# Shaping a minibinder for a nuclear transport factor 2 family protein

Our starting design is an 86-residue helical minibinder that lays its terminal tail across the target, a nuclear transport factor 2 family protein from Actinomycetes. Every structure and binding verdict here is a prediction, untested by experiment.

Target: MAVSHTAVAGAAGTSVPAEVYLAVQRFYAHQMFLLDEGRVEEWTDTFTEDGVYRSNSLPAPVRGRRTICAETLVNYEKRVSAGVVHRHVVTMLSVTPGPDAGTYLARSYVLVVSTPRGEQSQAWAQTVCQDVLERRADGAGDEDGWLVRERSVHLDRLGPSLPPPGA

Starting binder: MIESMVEGLHEFFPGVPADELRRLVREAGEEFAGVDEEDERAFAADFVRDLAREQGKDPDDPEIAARLETLAFHLKAVLSGDYEMP

Co-folded model of the target and the binder:
Amino acid sequence: MAVSHTAVAGAAGTSVPAEVYLAVQRFYAHQMFLLDEGRVEEWTDTFTEDGVYRSNSLPAPVRGRRTICAETLVNYEKRVSAGVVHRHVVTMLSVTPGPDAGTYLARSYVLVVSTPRGEQSQAWAQTVCQDVLERRADGAGDEDGWLVRERSVHLDRLGPSLPPPGA
Amino acid sequence: MIESMVEGLHEFFPGVPADELRRLVREAGEEFAGVDEEDERAFAADFVRDLAREQGKDPDDPEIAARLETLAFHLKAVLSGDYEMP
Repeated sequence: MAVSHTAVAGAAGTSVPAEVYLAVQRFYAHQMFLLDEGRVEEWTDTFTEDGVYRSNSLPAPVRGRRTICAETLVNYEKRVSAGVVHRHVVTMLSVTPGPDAGTYLARSYVLVVSTPRGEQSQAWAQTVCQDVLERRADGAGDEDGWLVRERSVHLDRLGPSLPPPGA
Repeated sequence: MIESMVEGLHEFFPGVPADELRRLVREAGEEFAGVDEEDERAFAADFVRDLAREQGKDPDDPEIAARLETLAFHLKAVLSGDYEMP
């Protein structure tokens, strides 16, 4: 989340056809299933080759499918070795046309539910996820042609920007 | 997310090669495993302040100190795994 919730340009803000909305919802259901079950290479394949991942929890964007995969694998393996299961629950999905032909802006709340072995599940993180999606007709992407060009994740516990300690 | 941290550090410390920053962050991560939770923030702060001193940046200069606090916050998050990559 760089500047504001309205940073996306254009006359968008109108709804997309129901078919498009449902296809995006199906895409995210599958995408998060891949991540949650540790199929990280398949999850990474849902990004464009030069995809960009941004978060207010990271000091710099992660660029390129290969780097996204490597960093996500480390994160996943750390959780597995600690005996912790994460599940990503995508809700409140909003899809509008993107600024470029064949692109869409997808906004959602993603709740991360964490369950350490033998303990109760707890809401570990509430995030706002904003994606620029490409819909490809050339056989790339998922069954409906979706790829993530850019993902921006805002963790609510960290706020829009982090003040210095003591501020 | 070592690479994201390295890029963030390199932006502020361009005189330190990225390979060197990567080595330093990995070593910090190994040491961090033995750091008690209440000391994690101080550990991260010490790391970035020491690096600033080595690079001729005064860590007590208010403008530099503000940037170091942000870098330390991100370093702590990266080392502790207190982030999520949906």

The binder's first and fourth helices rest against the target loop containing Leu58, Pro59 and Ala60. Its tail reaches the target's strands, where binder Glu84 hydrogen-bonds to target His86 and His88. We compare each design with the best so far, the incumbent.

## p.Met1Lys, p.Glu3Ala and p.Glu7Arg

This design is expected to be a weaker binder. Originally, binder Met1 touches target Leu58, Val62 and Glu71, Glu3 grazes Glu71, and Glu7 meets Ala60. The variant cannot be placed reliably, and we cannot single out a substitution.

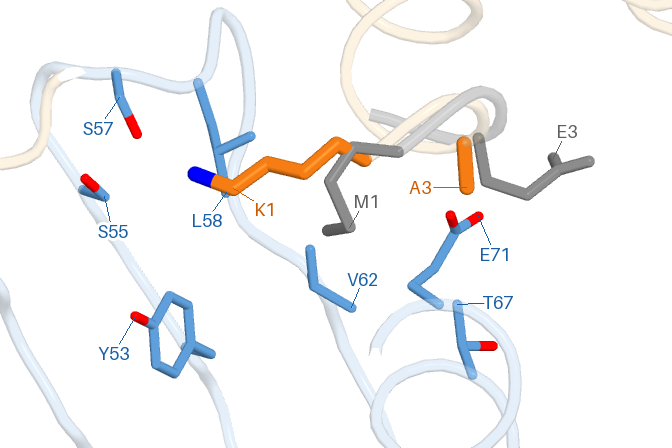
p.Met1Lys and p.Glu3Ala, overlaid on the earlier pose near target Leu58, Val62 and Glu71, with old side chains gray, new ones orange and target residues blue. Throughout, dashed lines are the polar contacts of just the one model drawn; some don't hold up in repeat predictions, and the text doesn't count them.

## p.His74Pro and p.Met85Leu

We expect a weaker binder from this pair. Binder His74 normally lies against target Leu58 and Pro59, and Met85 against Tyr53 and Glu71. Proline may disrupt the fourth helix, but the new pose is too uncertain to tell.

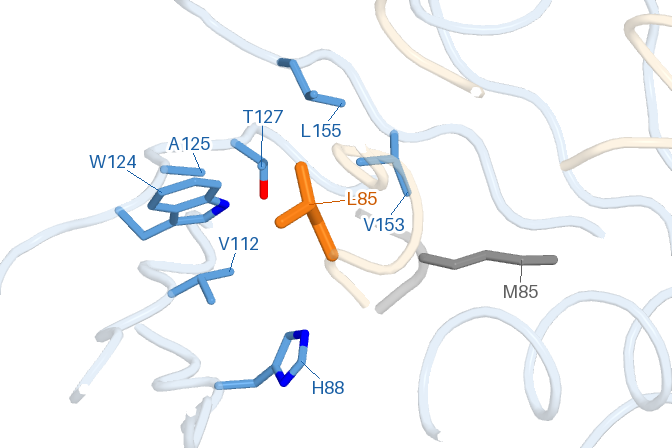
p.Met85Leu near target His88, Val112 and Trp124.

## p.Glu7Gln

Expected binding is about unchanged. The substitution removes a charge from the first helix beside target Ala60, although no dependable pose emerges to interpret.

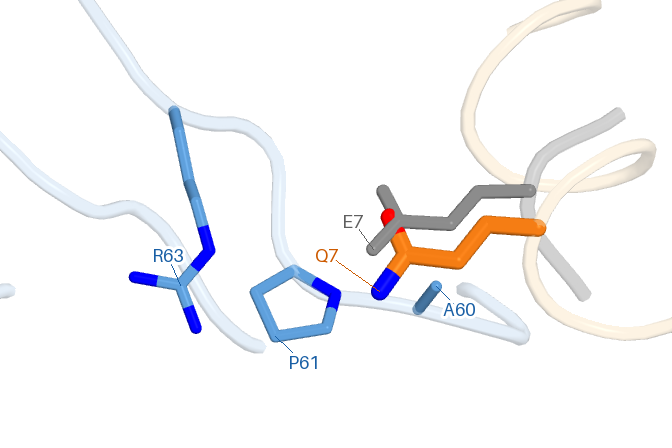
p.Glu7Gln beside target Ala60, Pro61 and Arg63.

## p.Glu84Asn

This design is expected to match the incumbent. The shorter, neutral side chain loses the salt bridge to target Arg79 and contacts with His86 and Val112, while still reaching His88 and Trp124. The charge seems dispensable in this background.

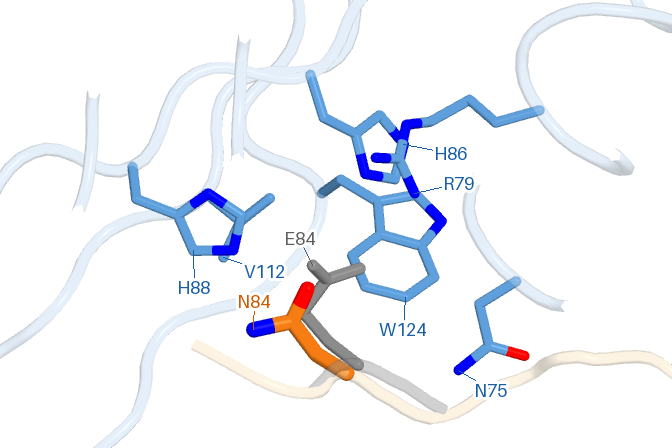
p.Glu84Asn among target Arg79, His86, His88 and Trp124.

## p.Ala77Ser

We expect a comparable binder. In the fourth helix, alanine only brushes target Ser57, and serine finds no lasting partner for its hydroxyl.

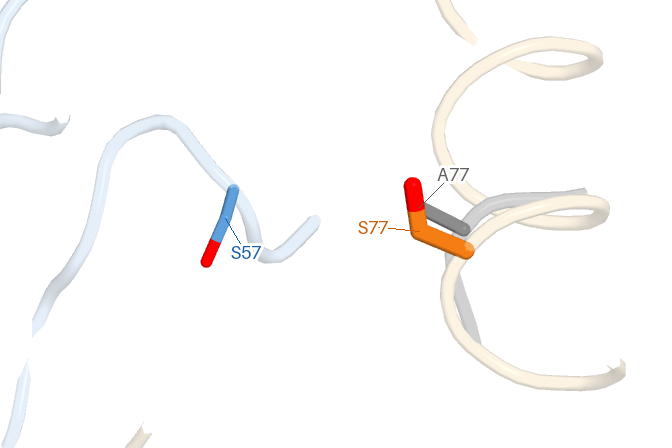
p.Ala77Ser beside target Ser57.

## p.Pro86His

This design is expected to be a much stronger binder and becomes the incumbent. The terminal proline touches target Met32, His88 and Val153. Histidine gives up Met32 but reaches Val110, hydrogen-bonds to Thr127, and adds a backbone bond to Tyr53 alongside the one to Arg151.

A larger, flat ring probably fills this pocket better, and unlike proline, histidine has a backbone NH to donate. Elsewhere, binder Glu7 gains a salt bridge to target Arg63, while binder Glu84 loses some histidine contacts.

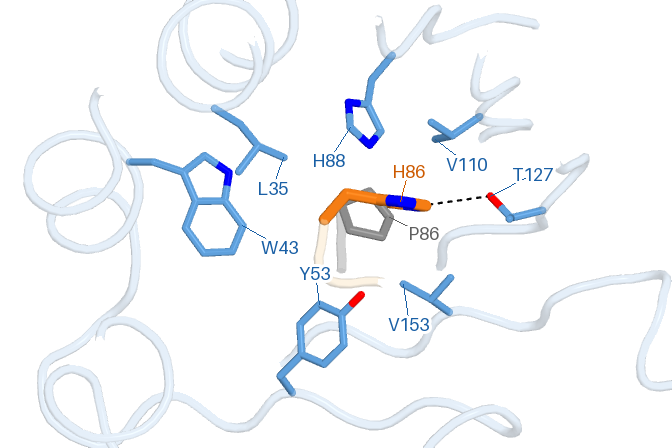
p.Pro86His among target His88, Val110, Thr127 and Val153.

## p.Ser4Leu, p.Glu11Asp and p.Met85Ile

Together, these are expected to make a stronger binder, so all three carry forward. In the first helix, binder Leu4 keeps serine's contact with target Ala60 and trades Pro59 for Val62. Binder residue 11 stays clear of the target. In the tail, Ile85 adds target Trp43 to methionine's partners, Tyr53, Glu71 and Thr72. Better hydrophobic packing is plausible, though we cannot divide the credit.

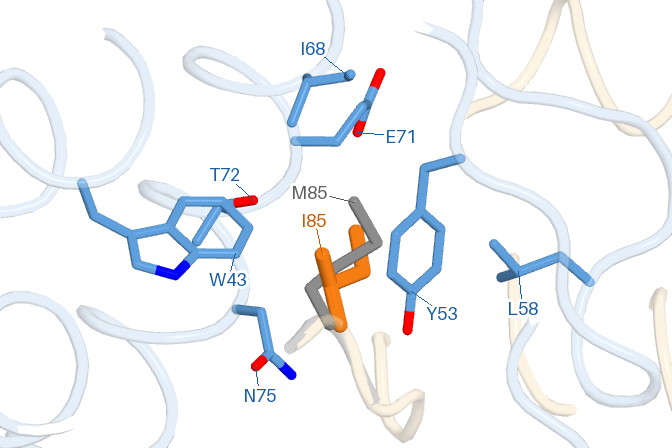
p.Met85Ile among target Trp43, Tyr53, Glu71 and Thr72.

## p.Ile85His

Here we expect a much weaker binder. Histidine leaves isoleucine's site by target Trp43 and Tyr53, instead touching Ser57 and hydrogen-bonding to Asn75, and the binder's pose shifts. A polar ring apparently suits those aromatic neighbours less well than an aliphatic chain does.

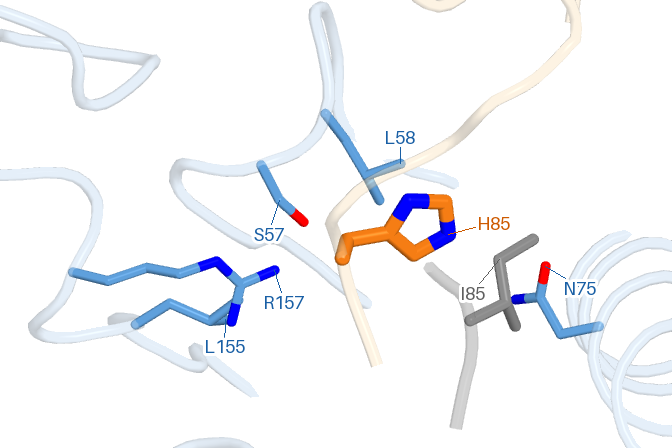
p.Ile85His near target Ser57 and Asn75, with the old binder overlaid on the new pose.

## p.Met1His

The expected result is a weaker binder. Histidine preserves the backbone hydrogen bond to target Glu71 but loses methionine's packing against Leu58 and Glu71. The flexible, nonpolar side chain probably contributes, even at the very start of the chain.

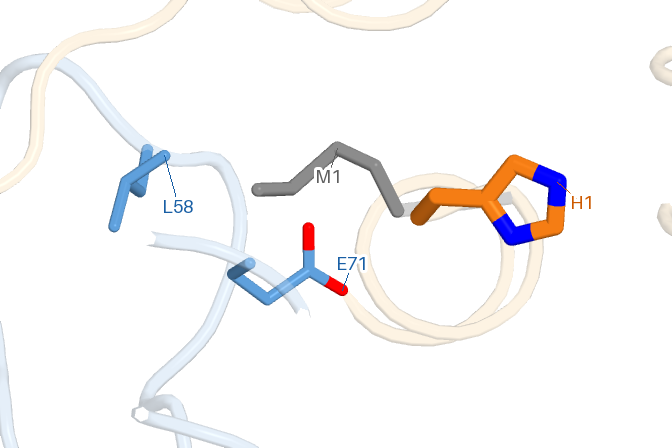
p.Met1His beside target Leu58 and Glu71.

## p.Thr70Arg

This substitution is expected to give a weaker binder. Threonine, in the fourth helix, only skims target Ser161, and arginine makes no persistent contact. So small a change does not explain the decline.

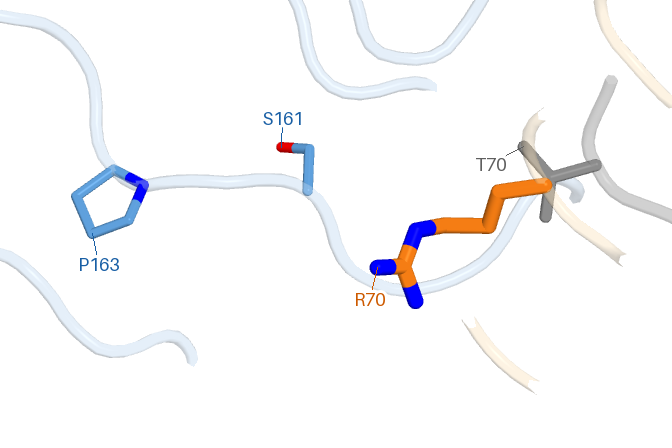
p.Thr70Arg near target Ser161 and Pro163.

## p.Tyr83Trp and p.His86Phe

We expect a stronger binder, and this pair enters the incumbent. Binder Trp83 keeps tyrosine's hold on target Asn75 and exchanges Leu58 for Glu71. In the outgoing incumbent, binder His86 packs against target His88 and Val153; phenylalanine also reaches Val110, Val112 and Thr127, with the backbone bonds intact. A nonpolar ring plausibly suits this valine-lined pocket, but either substitution could supply the gain.

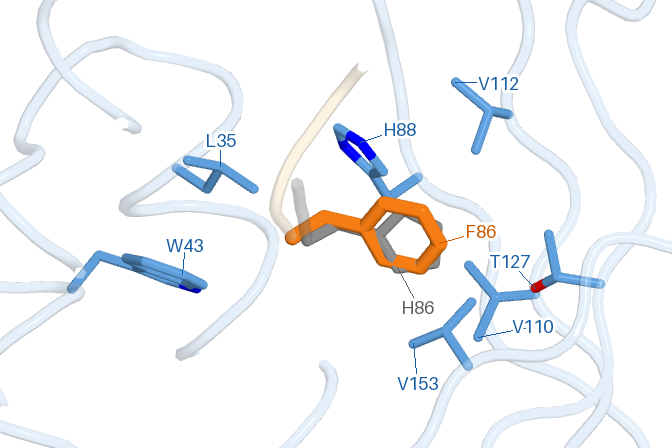
p.His86Phe among target His88, Val110, Val112, Thr127 and Val153.

## p.Leu4Phe and p.Phe86Tyr

This combination is expected to be a weaker binder. Binder Phe4 extends beyond leucine's partners to target Pro61, Thr67 and Glu71, while binder Glu7 loses its salt bridge to Arg63. Binder Tyr86 retains most pocket contacts but drops target Thr127. Extra bulk at either site may be responsible, so more contact need not mean a better fit.

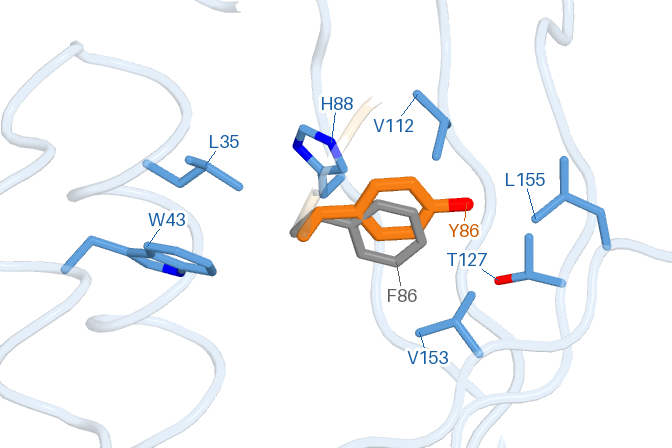
p.Phe86Tyr among target His88, Val112, Thr127 and Val153.

## p.Glu38Asp, p.Thr70Glu and p.Leu71Arg

Expected binding stays about level. These positions, in the binder's third and fourth helices, have no lasting target contact before or after. Binder Ser80 loses a backbone bond to target Lys78 without evident cost.

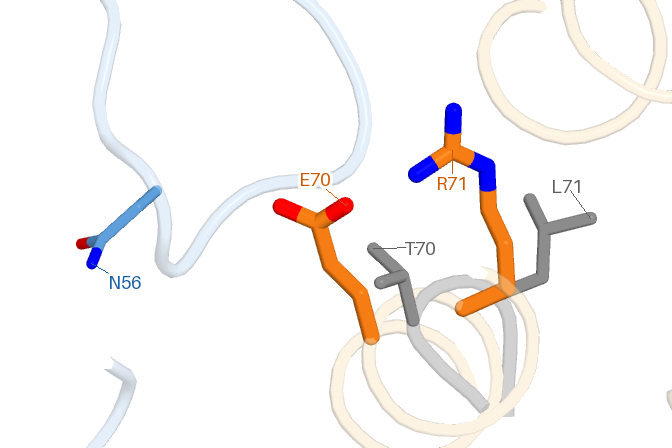
p.Thr70Glu and p.Leu71Arg near target Asn56.

## p.Leu4Thr, p.Glu7Met and p.Trp83Phe

A much weaker binder is expected from this trio. Binder Thr4 trades target Val62 for Pro59, uncharged Met7 cannot form the salt bridge to Arg63, and Phe83 swaps Glu71 for Leu58. Binder Ile85 also loses target Trp43. These losses may add up, but none is isolated.

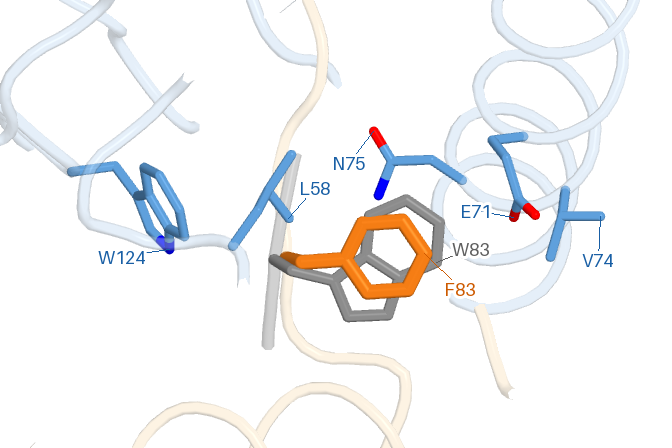
p.Trp83Phe near target Leu58, Glu71 and Asn75.

## p.Arg26Glu

We expect an equivalent binder. This charge reversal lies in the second helix, where neither side chain engages the target.

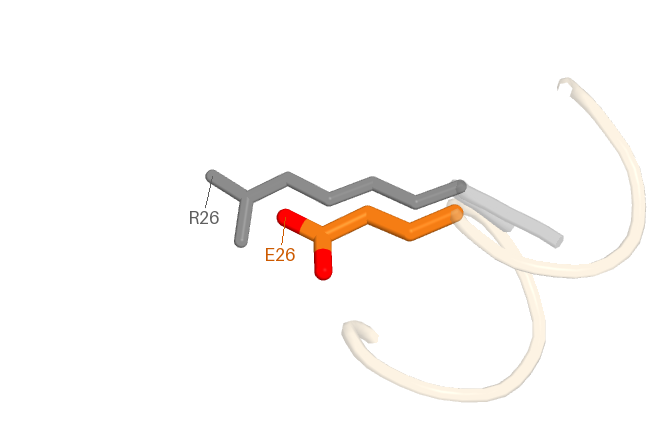
p.Arg26Glu, with no target residue close enough to draw.

## p.Ala66Glu

The design is expected to bind about as well as the incumbent. Neither alanine nor glutamate reaches the target from this part of the fourth helix, and the loss of binder Ser80's backbone bond to target Lys78 again seems tolerable.

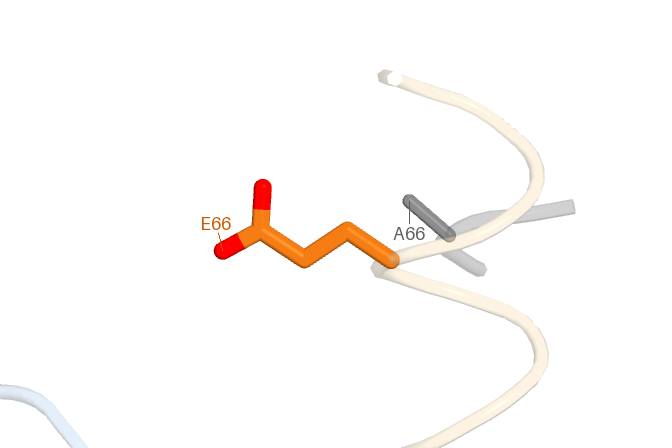
p.Ala66Glu, with no target residue within drawing range.

## What this target asks of a binder

Our best design carries p.Ser4Leu, p.Glu11Asp, p.Tyr83Trp, p.Met85Ile and p.Pro86Phe. It is expected to be a much stronger binder than the start, and its interface is predicted with confidence.

Final binder: MIELMVEGLHDFFPGVPADELRRLVREAGEEFAGVDEEDERAFAADFVRDLAREQGKDPDDPEIAARLETLAFHLKAVLSGDWEIF

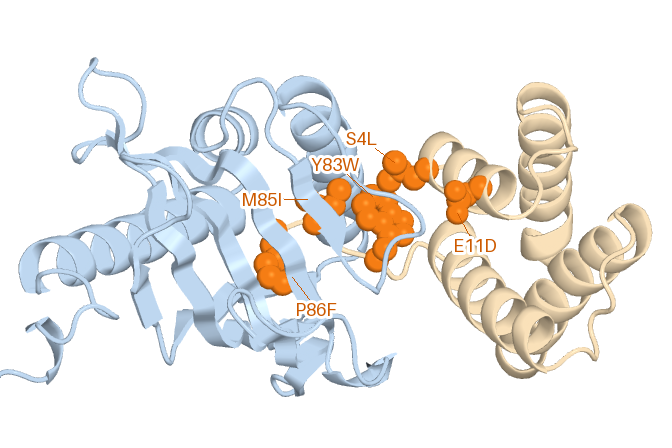
The final complex, with the target pale blue, the binder pale orange and side chains that differ from the start as orange spheres.

The predictions favor a tail that fits closely into the target. Binder position 86 prefers a flat ring, phenylalanine in the best design, among target His88, Val110, Val112 and Val153, with backbone bonds to Tyr53 and Arg151. Position 85 suits an aliphatic side chain beside target Trp43 and Tyr53. Binder Trp83 lies against target Glu71 and Asn75, and polar residue 84 bonds to His88.

Outside the tail, the favored arrangement keeps binder Met1 on target Leu58, Leu4 on Ala60 and Val62, Glu7 paired with Arg63, and His74 against the loop around Pro59. The support for Leu4, Trp83 and Phe86 comes only from combined substitutions.

The predictions argue against histidine at binder positions 1 and 85, arginine at 70, and a return to proline at 86. Proline at 74 and tyrosine at 86 remain suspect, though neither is tested alone. Changing charge at the outlying positions 26 and 66 offers no expected gain.